Interviewer: The target is an ATP-dependent RNA helicase from Chromatiaceae, possibly just one domain of it: MRDDSIFDSDPILSRLDPQTIQQRLGTLIRAYLHTRSRIIARVVVRHIDGLCCHPGFHASPEERCVYRRLSREWRVLAELA

The starting binder is an antibody Fv: VH: QVQLVQSGGGLVKPGGSLRLSCAASGFTFDVYLDSWIRQAPGKGLEWVSDIVGDGSNTEYADFVKGRLTISRDNVKNSMYLHMNSLRVEDTAVYYCARRDYDIAVWGQGTLVTVSA VL: EIVMTQSPGTLSLSPGETATLSCRASQMVNKKYGAWYQQRRGQAPRLLIYGGSNRYTDTPDRFRGSGSGTDFILTISRLEPEDFAVYYCQYFSKNGSTFGQGTKLEIK

Computed backbone of the complex, before any changes:
């Protein structure tokens, strides 16, 4: 099944400033490291993707490449891939 | 397990004000959005307002026009709907919700009646 | 602004039959944000289907959802007496939630 929804703005996260998403992402990663919860890993993936698709997120091609790689790594932890 | 318990509501005259309360219990790691949805007697569901879990963003249906205000108290794990300049057409059962894209958790509903 | 239009408005069937409820969005939508709710008389709505086609916890397997493009379909096989209720579709977007007007499933 091919799903192109990853390129659409997240309807909740797009309401937040990119900086707020980044702060929440840090908190979620720390929570994952403490709990190893797959549910938290899925929320991490959602925040990475939501940040990358955010209309207010202005990142260089190099920064976007880092976030794409991070998303792929976290999808493995969340078992989404 | 998250549960939502509502309070407030009642009978008020047109132009009056009310505050609806919704207390949450339980915990999840999901991204949260608190919402109010209403249902006029014999009618369908109508979205009223959303607030993001940290309180930084609110959205309102067009019919609200500044008369209804959503707020959140994260210490009490509660949300509120402040209702002002009420009209007869605001008569409805008001549901609070804690949600993501979809609404898995609904409050029990609170009736607001606006009548002369 | 997205409008969700449900059909039919009322569906009269007998227990054991199959109900098909449809919901059409006014434009192309992402099914990930589509949902179906059941509301029995005097109760709060409850989530049945999320993501267009995924059964929520405790939703019986006789409930099946599908969605693509502008169309969402809810199929209820082998109708039970408790299934006679009102059903709402919902689409969630950055501009808020939009509900369909409801389909009443009533006993014939």
């Amino acid at each position: 099944m091919r799903d192109d929804s990853i390129f659409d703005s997240d309807p909740i996260l797009s309401r937040l400033d990119p900086q707020t998403i980044q702060q929440r992402l840090g908190t979620l990663i720390r929570a994952y490291l403490h709990t190893r919860s797959r549910i938290i890993a899925r929320v991490v993936v959602r925040h990475i993707d939501g940040l990358c698709c955010h209309p207010g997120f202005h990142a260089s091609p190099e920064e976007r490449c880092v976030y794409r790689r991070l998303s792929r790594e976290w999808r493995v932890l969340a078992e989404l891939a | 397990q998250v549960q939502l318990v509502q309070s407030g509501g009642g009978l008020v005259k047109p132009g009056g004000s009310l505050r609806l309360s919704c207390a949450a219990s339980g915990f999840t790691f999901d991204v949260y959005l608190d919402s109010w949805i209403r249902q006029a007697p014999g009618k369908g569901l109508e979205w009223v307002s959303d607030i993001v879990g940290d309180g930084s963003n609110t959205e309102y249906a067009d019919f609200v026009k500044g008369r209804l205000t959503i707020s959140r108290d994260n210490v009490k794990n509660s949300m509120y709907l402040h209702m002002n300049s009420l009209r007869v057409e605001d008569t409805a059962v008001y549901y609070c919700a804690r949600r993501d894209y979809d609404i898995a958790v609904w409050g029990q509903g609170t009736l607001v009646t606006v009548s002369a | 602004e997205i409008v969700m239009t449900q059909s039919p408005g009322t569906l009269s069937l007998s227990p054991g039959e199959t109900a098909t409820l449809s919901c059409r969005a006014s434009q192309m939508v992402n099914k990930k944000y589509g949902a179906w709710y059941q509301q029995r008389r005097g109760q709060a709505p409850r989530l049945l289907i999320y993501g267009g086609s995924n059964r929520y916890t405790d939703t019986p397997d006789r409930f099946r959802g599908s969605g693509s493009g502008t169309d969402f379909i809810l199929t209820i096989s082998r109708l039970e007496p408790e299934d006679f209720a009102v059903y709402y579709c919902q689409y969630f977007s950055k501009n808020g939630s939009t509900f369909g007007q409801g389909t009443k499933l009533e006993i014939k």

How does it sit?

Designer: Every structure and binding effect here is computed, not measured. Numbering runs sequentially along each chain; H: and L: mark the heavy and light chains, and target residues have no prefix.

The Fv gathers around the target's D10 to L16 stretch. H:L33, H:Y101, L:Y33, L:F92 and L:K94 cover P11 and I12 between them, and H:Y101 hydrogen-bonds to D10 and R46. H:D50 forms a salt bridge with R15, H:D100 forms one with R46, and H:F29 rests on I40.

Interviewer: The first candidate, H:F29V + H:D50W, changes the I40 contact and the R15 partner. Does it gain or lose affinity?

Designer: It loses a great deal of predicted affinity, and no reliable pose emerges. Valine has less reach than phenylalanine and tryptophan cannot balance arginine's charge, so either mutation could be responsible.

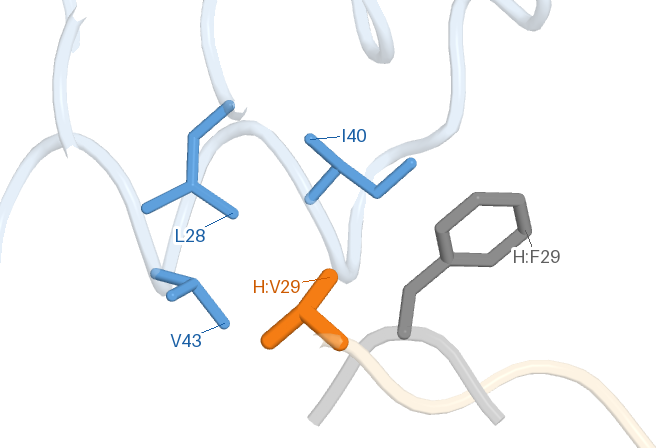
H:F29V near L28, I40 and V43, with the old side chain gray, the new one orange and target residues blue. Only one of the repeated predictions is pictured each time, with dashes for its possible hydrogen bonds; only those that persist from model to model count as bonds in the text.

Interviewer: H:D100S + L:Y33I replaces the acid paired with R46 and a ring lying on P11. Does that improve or worsen binding?

Designer: It worsens predicted binding, leaving the pose uncertain. Aromatic rings stack well against proline, which isoleucine may not reproduce, but this pair alone cannot assign blame.

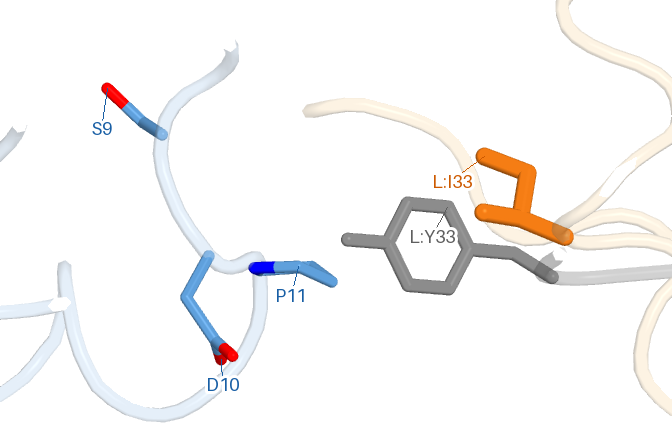
L:Y33I near S9, D10 and P11, with the variant laid onto the earlier pose.

Interviewer: In which direction does H:D100S alone push binding, given that aspartate's bridge to R46?

Designer: Upward, in the prediction, so it becomes the working design. Serine only grazes I12 and R46, and H:V52 leaves L16, but H:D30 now packs against V43 and R46 and takes over the salt bridge. R46 may be better served from there. This also implicates L:Y33I in the previous loss.

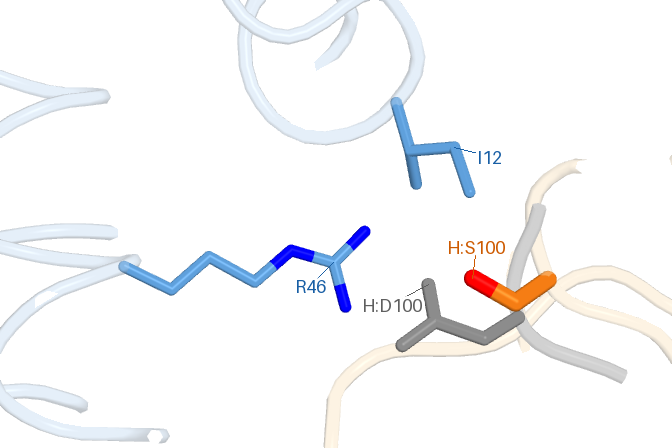
H:D100S beside I12 and R46.

Interviewer: H:N57 lies against R15. Does H:N57R gain or lose affinity?

Designer: Neither; predicted affinity is about the same, and the mutation is not kept. Arginine still lies against R15, while H:E59 loses that contact. The added charge finds no acidic partner in this pose.

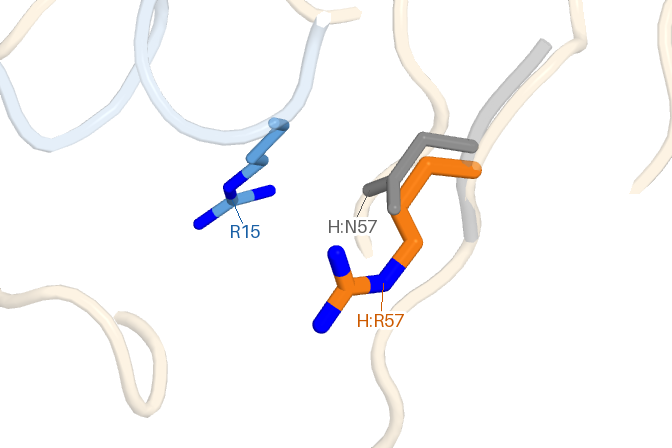
H:N57R beside R15.

Interviewer: H:D30F + H:S56T changes the new R46 partner and a serine that brushes L16. Better or worse?

Designer: Far worse by prediction, with no dependable pose. Removing the acid that took over R46 is a plausible cause, although threonine may contribute.

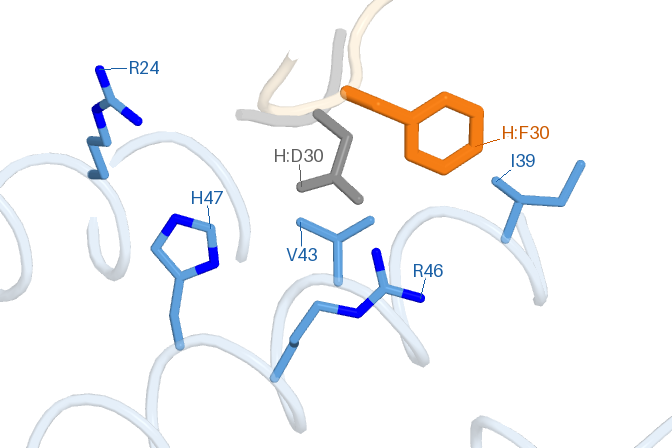
H:D30F near R24, V43, R46 and H47.

Interviewer: In H:G55D + L:F92L, the glycine has no stable contact and the phenylalanine covers P11 and I12. Which way does binding move?

Designer: Predicted binding rises, and both mutations enter the working design. Leucine keeps P11 and I12 covered, while the aspartate makes no lasting contact. H:V31 and H:V52 gain L16, and H:L33 comes off R15. Better hydrophobic packing may explain it, but neither mutation can be credited alone.

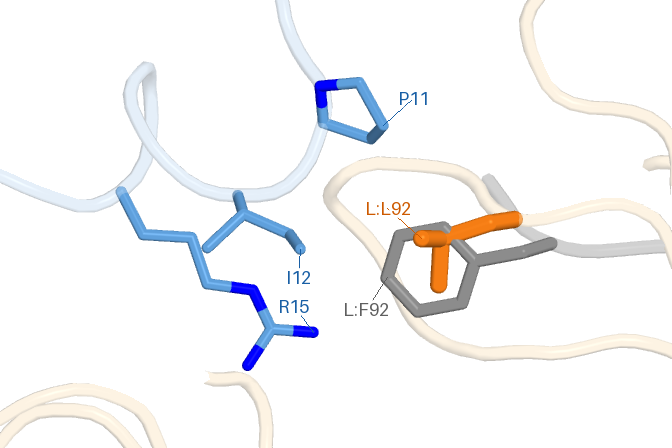
L:F92L beside P11, I12 and R15.

Interviewer: H:D50R + H:I51R replaces the acid bridging R15 and a neighbor that scarcely reaches it. Does affinity rise or fall?

Designer: Computed affinity falls sharply, and the pose is unresolved. Positive charges beside R15 probably turn attraction into repulsion, and arginine at H:51 could also disturb the antibody's own packing.

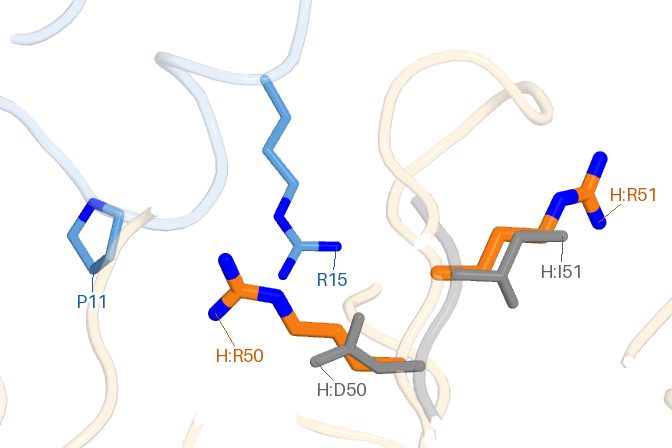
H:D50R + H:I51R near P11 and R15, with the variant laid onto the earlier pose.

Interviewer: H:D55 has no steady partner, and H:N57 is the asparagine seen against R15. Does H:D55Y + H:N57R improve or worsen binding?

Designer: It improves predicted binding and becomes the working design. Tyrosine packs against L16, T20 and R24 and hydrogen-bonds to R24, while arginine now bridges to D17. H:L33 regains R15 and L:S93 forms a backbone hydrogen bond with it, though H:V31 leaves L16. Since H:N57R was neutral earlier, the tyrosine may drive the gain or help position the arginine.

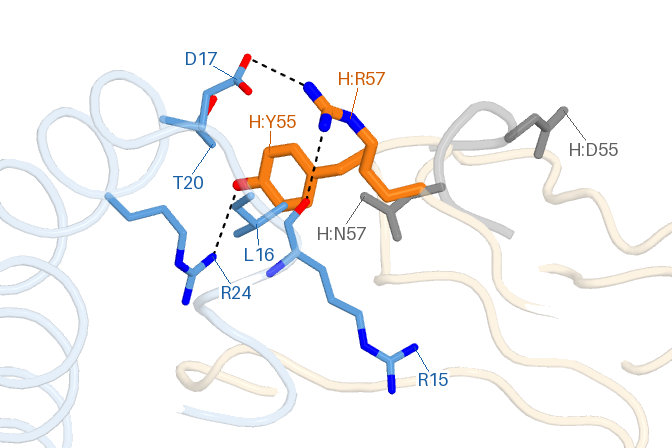
H:D55Y + H:N57R among R15, L16, D17, T20 and R24.

Interviewer: H:Y55N swaps that ring on L16, T20 and R24 for an amide. Where does binding go?

Designer: Downward, in the model. Asparagine holds no stable contact, and H:Y101 loses its D10 hydrogen bond and its packing on P11 and I12. With H:R57 still present, this suggests the tyrosine's reach matters in its own right.

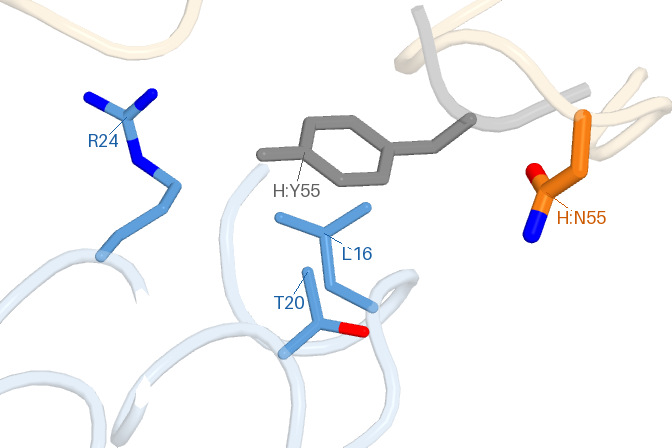
H:Y55N near L16, T20 and R24.

Interviewer: L:Y33 rests on P11. Does L:Y33N gain or lose affinity?

Designer: It loses heavily in the prediction. Asparagine still touches P11, but H:Y101 lets go of D10 and H:D30 packs less against R46. New contacts, including a bridge from H:D102 to R46, do not compensate. The broad ring probably seats the interface in a way that neither asparagine nor isoleucine can.

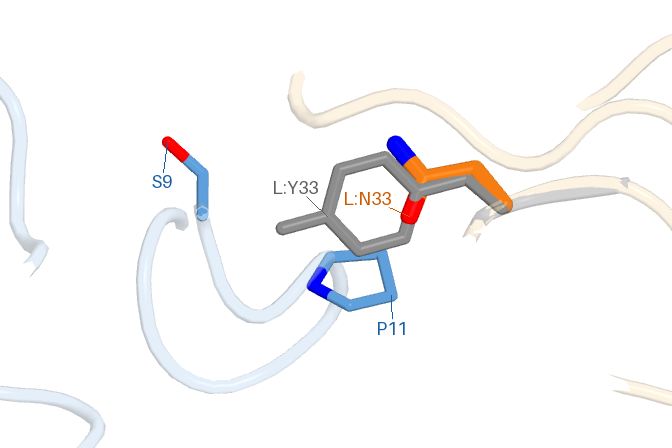
L:Y33N near S9 and P11, with the old binder laid onto the new pose.

Interviewer: H:D30N + H:L33M alters the acid on V43 and R46 and the leucine on I12 and R15. Is binding helped or hurt?

Designer: Predicted binding is badly hurt. Asparagine barely reaches V43 and R46, and methionine keeps only I12. The H:Y55 hydrogen bond to R24 and the H:R57 bridge to D17 also disappear. Charge at H:30 looks important again, though methionine may share the blame.

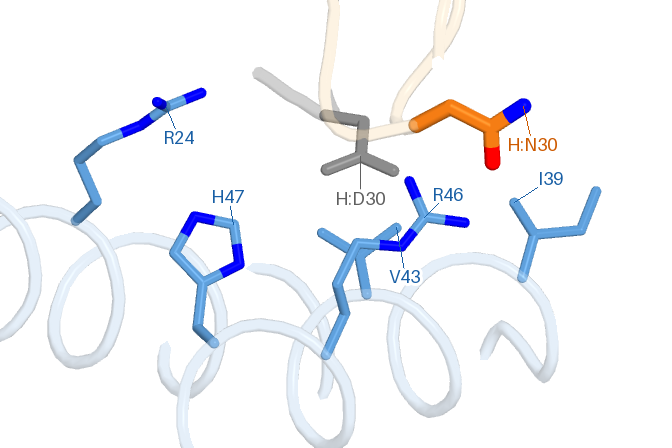
H:D30N near R24, V43, R46 and H47.

Interviewer: H:Y55V + H:Y101I replaces the ring on L16, T20 and R24 and the ring spanning D10, P11, I12 and R46. In which direction does that push binding?

Designer: Downward, as computed. Valine retains only L16, isoleucine only P11, and the D17 bridge goes. These branched side chains are hydrophobic but lack tyrosine's length and hydroxyl, which likely explains the loss.

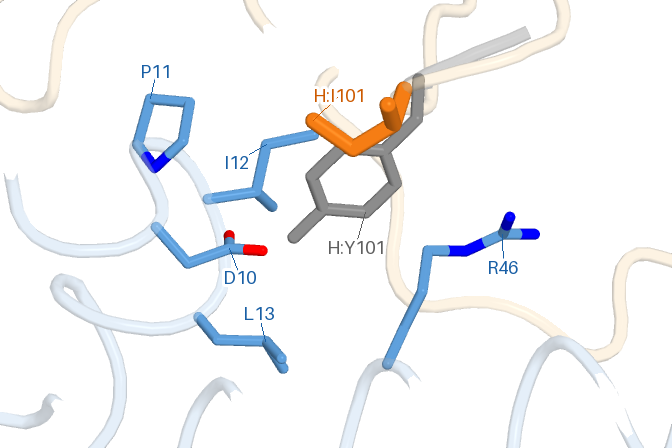
H:Y101I near D10, P11, I12 and R46.

Interviewer: L:Y33K + L:G96N changes the ring on P11 and a glycine just touching R15. A gain or a loss?

Designer: A large predicted loss, without a trustworthy pose. Lysine offers proline no flat face, consistent with the other L:Y33 replacements, and asparagine might crowd the space glycine leaves.

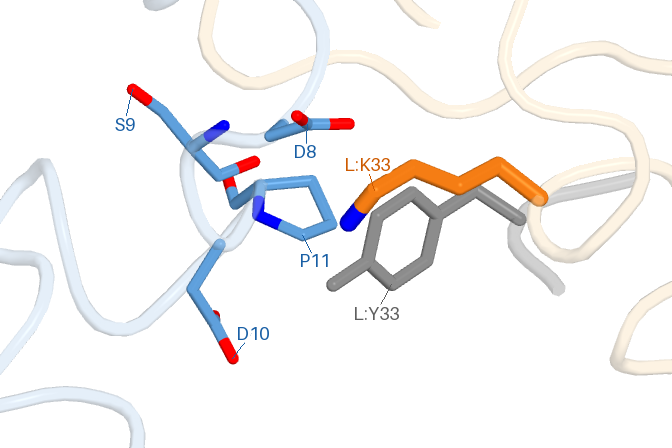
L:Y33K near D8, S9, D10 and P11, with the variant laid onto the earlier pose.

Interviewer: H:L33 contacts I12 and R15, while L:Y91 has no regular target contact. Does H:L33I + L:Y91R improve or worsen binding?

Designer: It greatly worsens modelled binding. Isoleucine keeps both contacts and arginine finds no target partner, so local contacts explain little. Elsewhere, H:Y55 loses its R24 hydrogen bond, H:R57 its D17 bridge and H:Y101 its P11 packing. Either mutation might shift the loops.

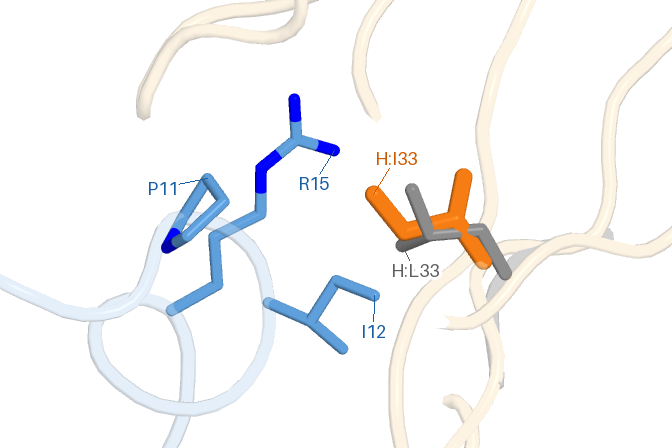
H:L33I beside P11, I12 and R15.

Interviewer: H:Y32 only skims I12. Which way does H:Y32L move binding?

Designer: Steeply down, by prediction. Leucine makes no steady contact, H:Y55 leaves R24, and H:D30 packs less against R46, despite new contacts with I12, R15 and L16. The tyrosine may support the loops from within.

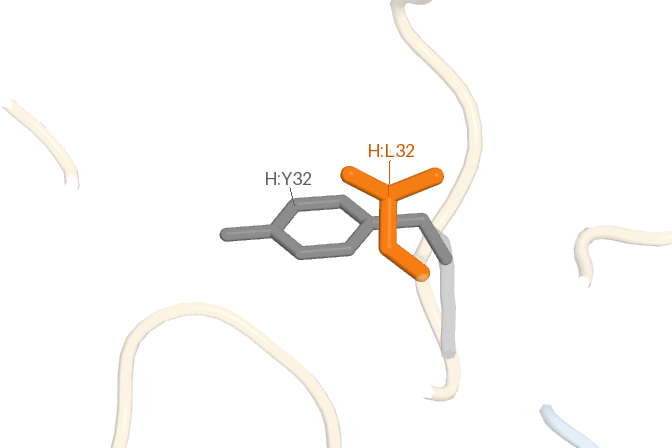
H:Y32L, with no target residue close enough to be drawn.

Interviewer: L:L92 covers P11 and I12, and L:S93 has that backbone hydrogen bond with R15. Does L:L92N + L:S93F gain or lose affinity?

Designer: Its predicted affinity drops greatly, and no convincing pose remains. A polar amide probably suits that hydrophobic patch poorly, and phenylalanine may be too bulky next door.

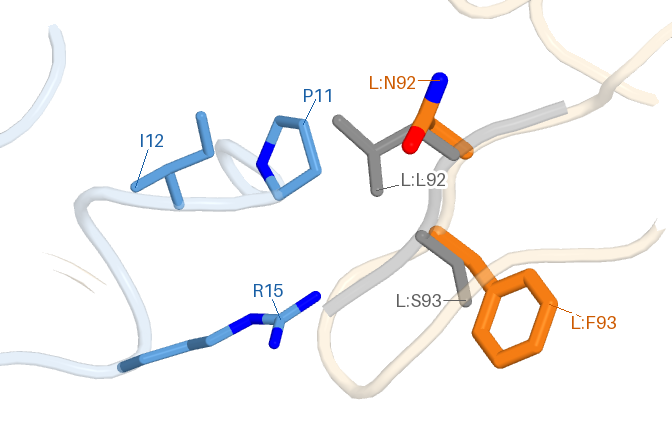
L:L92N + L:S93F near P11, I12 and R15, with the variant laid onto the earlier pose.

Interviewer: H:Y101E + L:S93Q changes the ring spanning D10 to I12 and R46, plus that same serine by R15. Better or worse?

Designer: Worse, in the prediction. Glutamine preserves the backbone bond. Glutamate bridges to R46, but gives up P11 and I12 and brings negative charge close to D10. That trade probably costs more than the bridge returns.

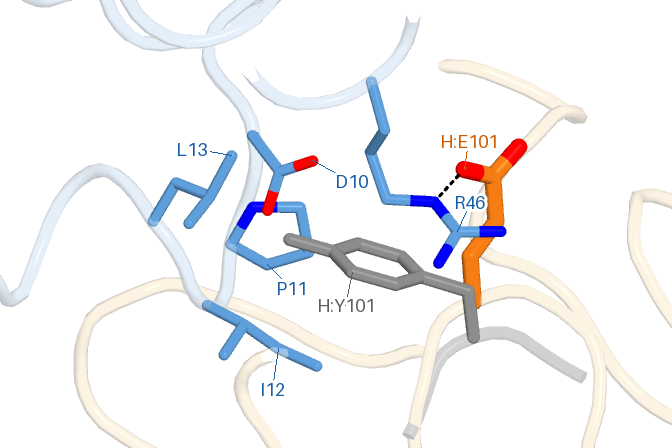
H:Y101E near D10, P11, I12 and R46.

Interviewer: H:Y55E + H:Y101G replaces the tyrosine by L16, T20 and R24 and the one by D10 to I12 and R46. Where does binding go?

Designer: Far downward, as modelled. Glutamate touches L16 and hydrogen-bonds to T20 but does not engage R24. Glycine hardly meets R46 and leaves D10 to I12 without the ring. Lost aromatic surface is the likely cause, though each position's share is unknown.

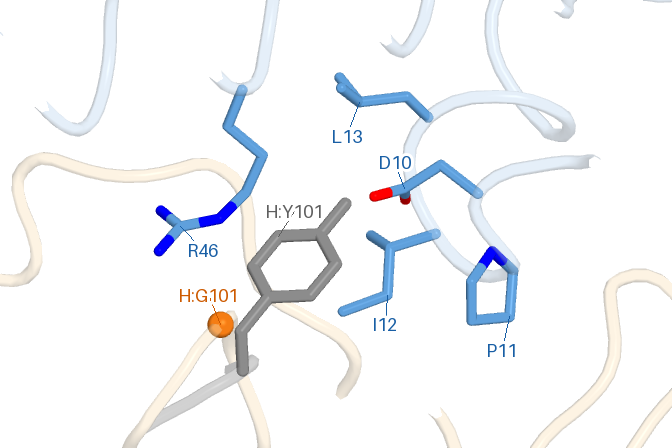
H:Y101G near D10, P11, I12 and R46.

Interviewer: Which design comes out best overall?

Designer: The one carrying H:G55Y + H:N57R + H:D100S + L:F92L relative to the start. It has far better predicted binding and a confidently modelled interface. Its sequence is: VH: QVQLVQSGGGLVKPGGSLRLSCAASGFTFDVYLDSWIRQAPGKGLEWVSDIVGDYSRTEYADFVKGRLTISRDNVKNSMYLHMNSLRVEDTAVYYCARRSYDIAVWGQGTLVTVSA VL: EIVMTQSPGTLSLSPGETATLSCRASQMVNKKYGAWYQQRRGQAPRLLIYGGSNRYTDTPDRFRGSGSGTDFILTISRLEPEDFAVYYCQYLSKNGSTFGQGTKLEIK

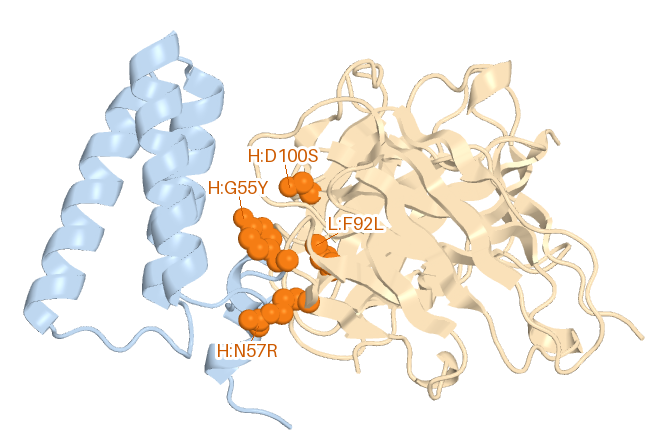
The whole final complex, with the target pale blue, the binder pale orange and side chains that differ from the start as orange spheres.

Interviewer: What does this target want from a binder?

Designer: The predictions favor hydrophobic cover for P11 and I12, supplied by tyrosines at L:33 and H:101 and leucines at H:33 and L:92. H:Y101 also offers D10 a hydrogen bond. Another tyrosine, at H:55, extends the interface over L16, T20 and R24, while H:F29 covers L28 and I40.

Around that core they favor matched charges: H:D50 for R15, H:D30 for R46 and H:R57 for D17, with serine preferred to aspartate at H:100. The support for H:D30, H:D50, H:F29 and H:L33 comes from contacts and paired mutations, so it is less certain.

They disfavor replacing the interface tyrosines with smaller or charged side chains, putting an acid beside D10, or exchanging R15's acidic partner for a base. They also favor keeping H:Y32, which appears to matter despite hardly touching the target.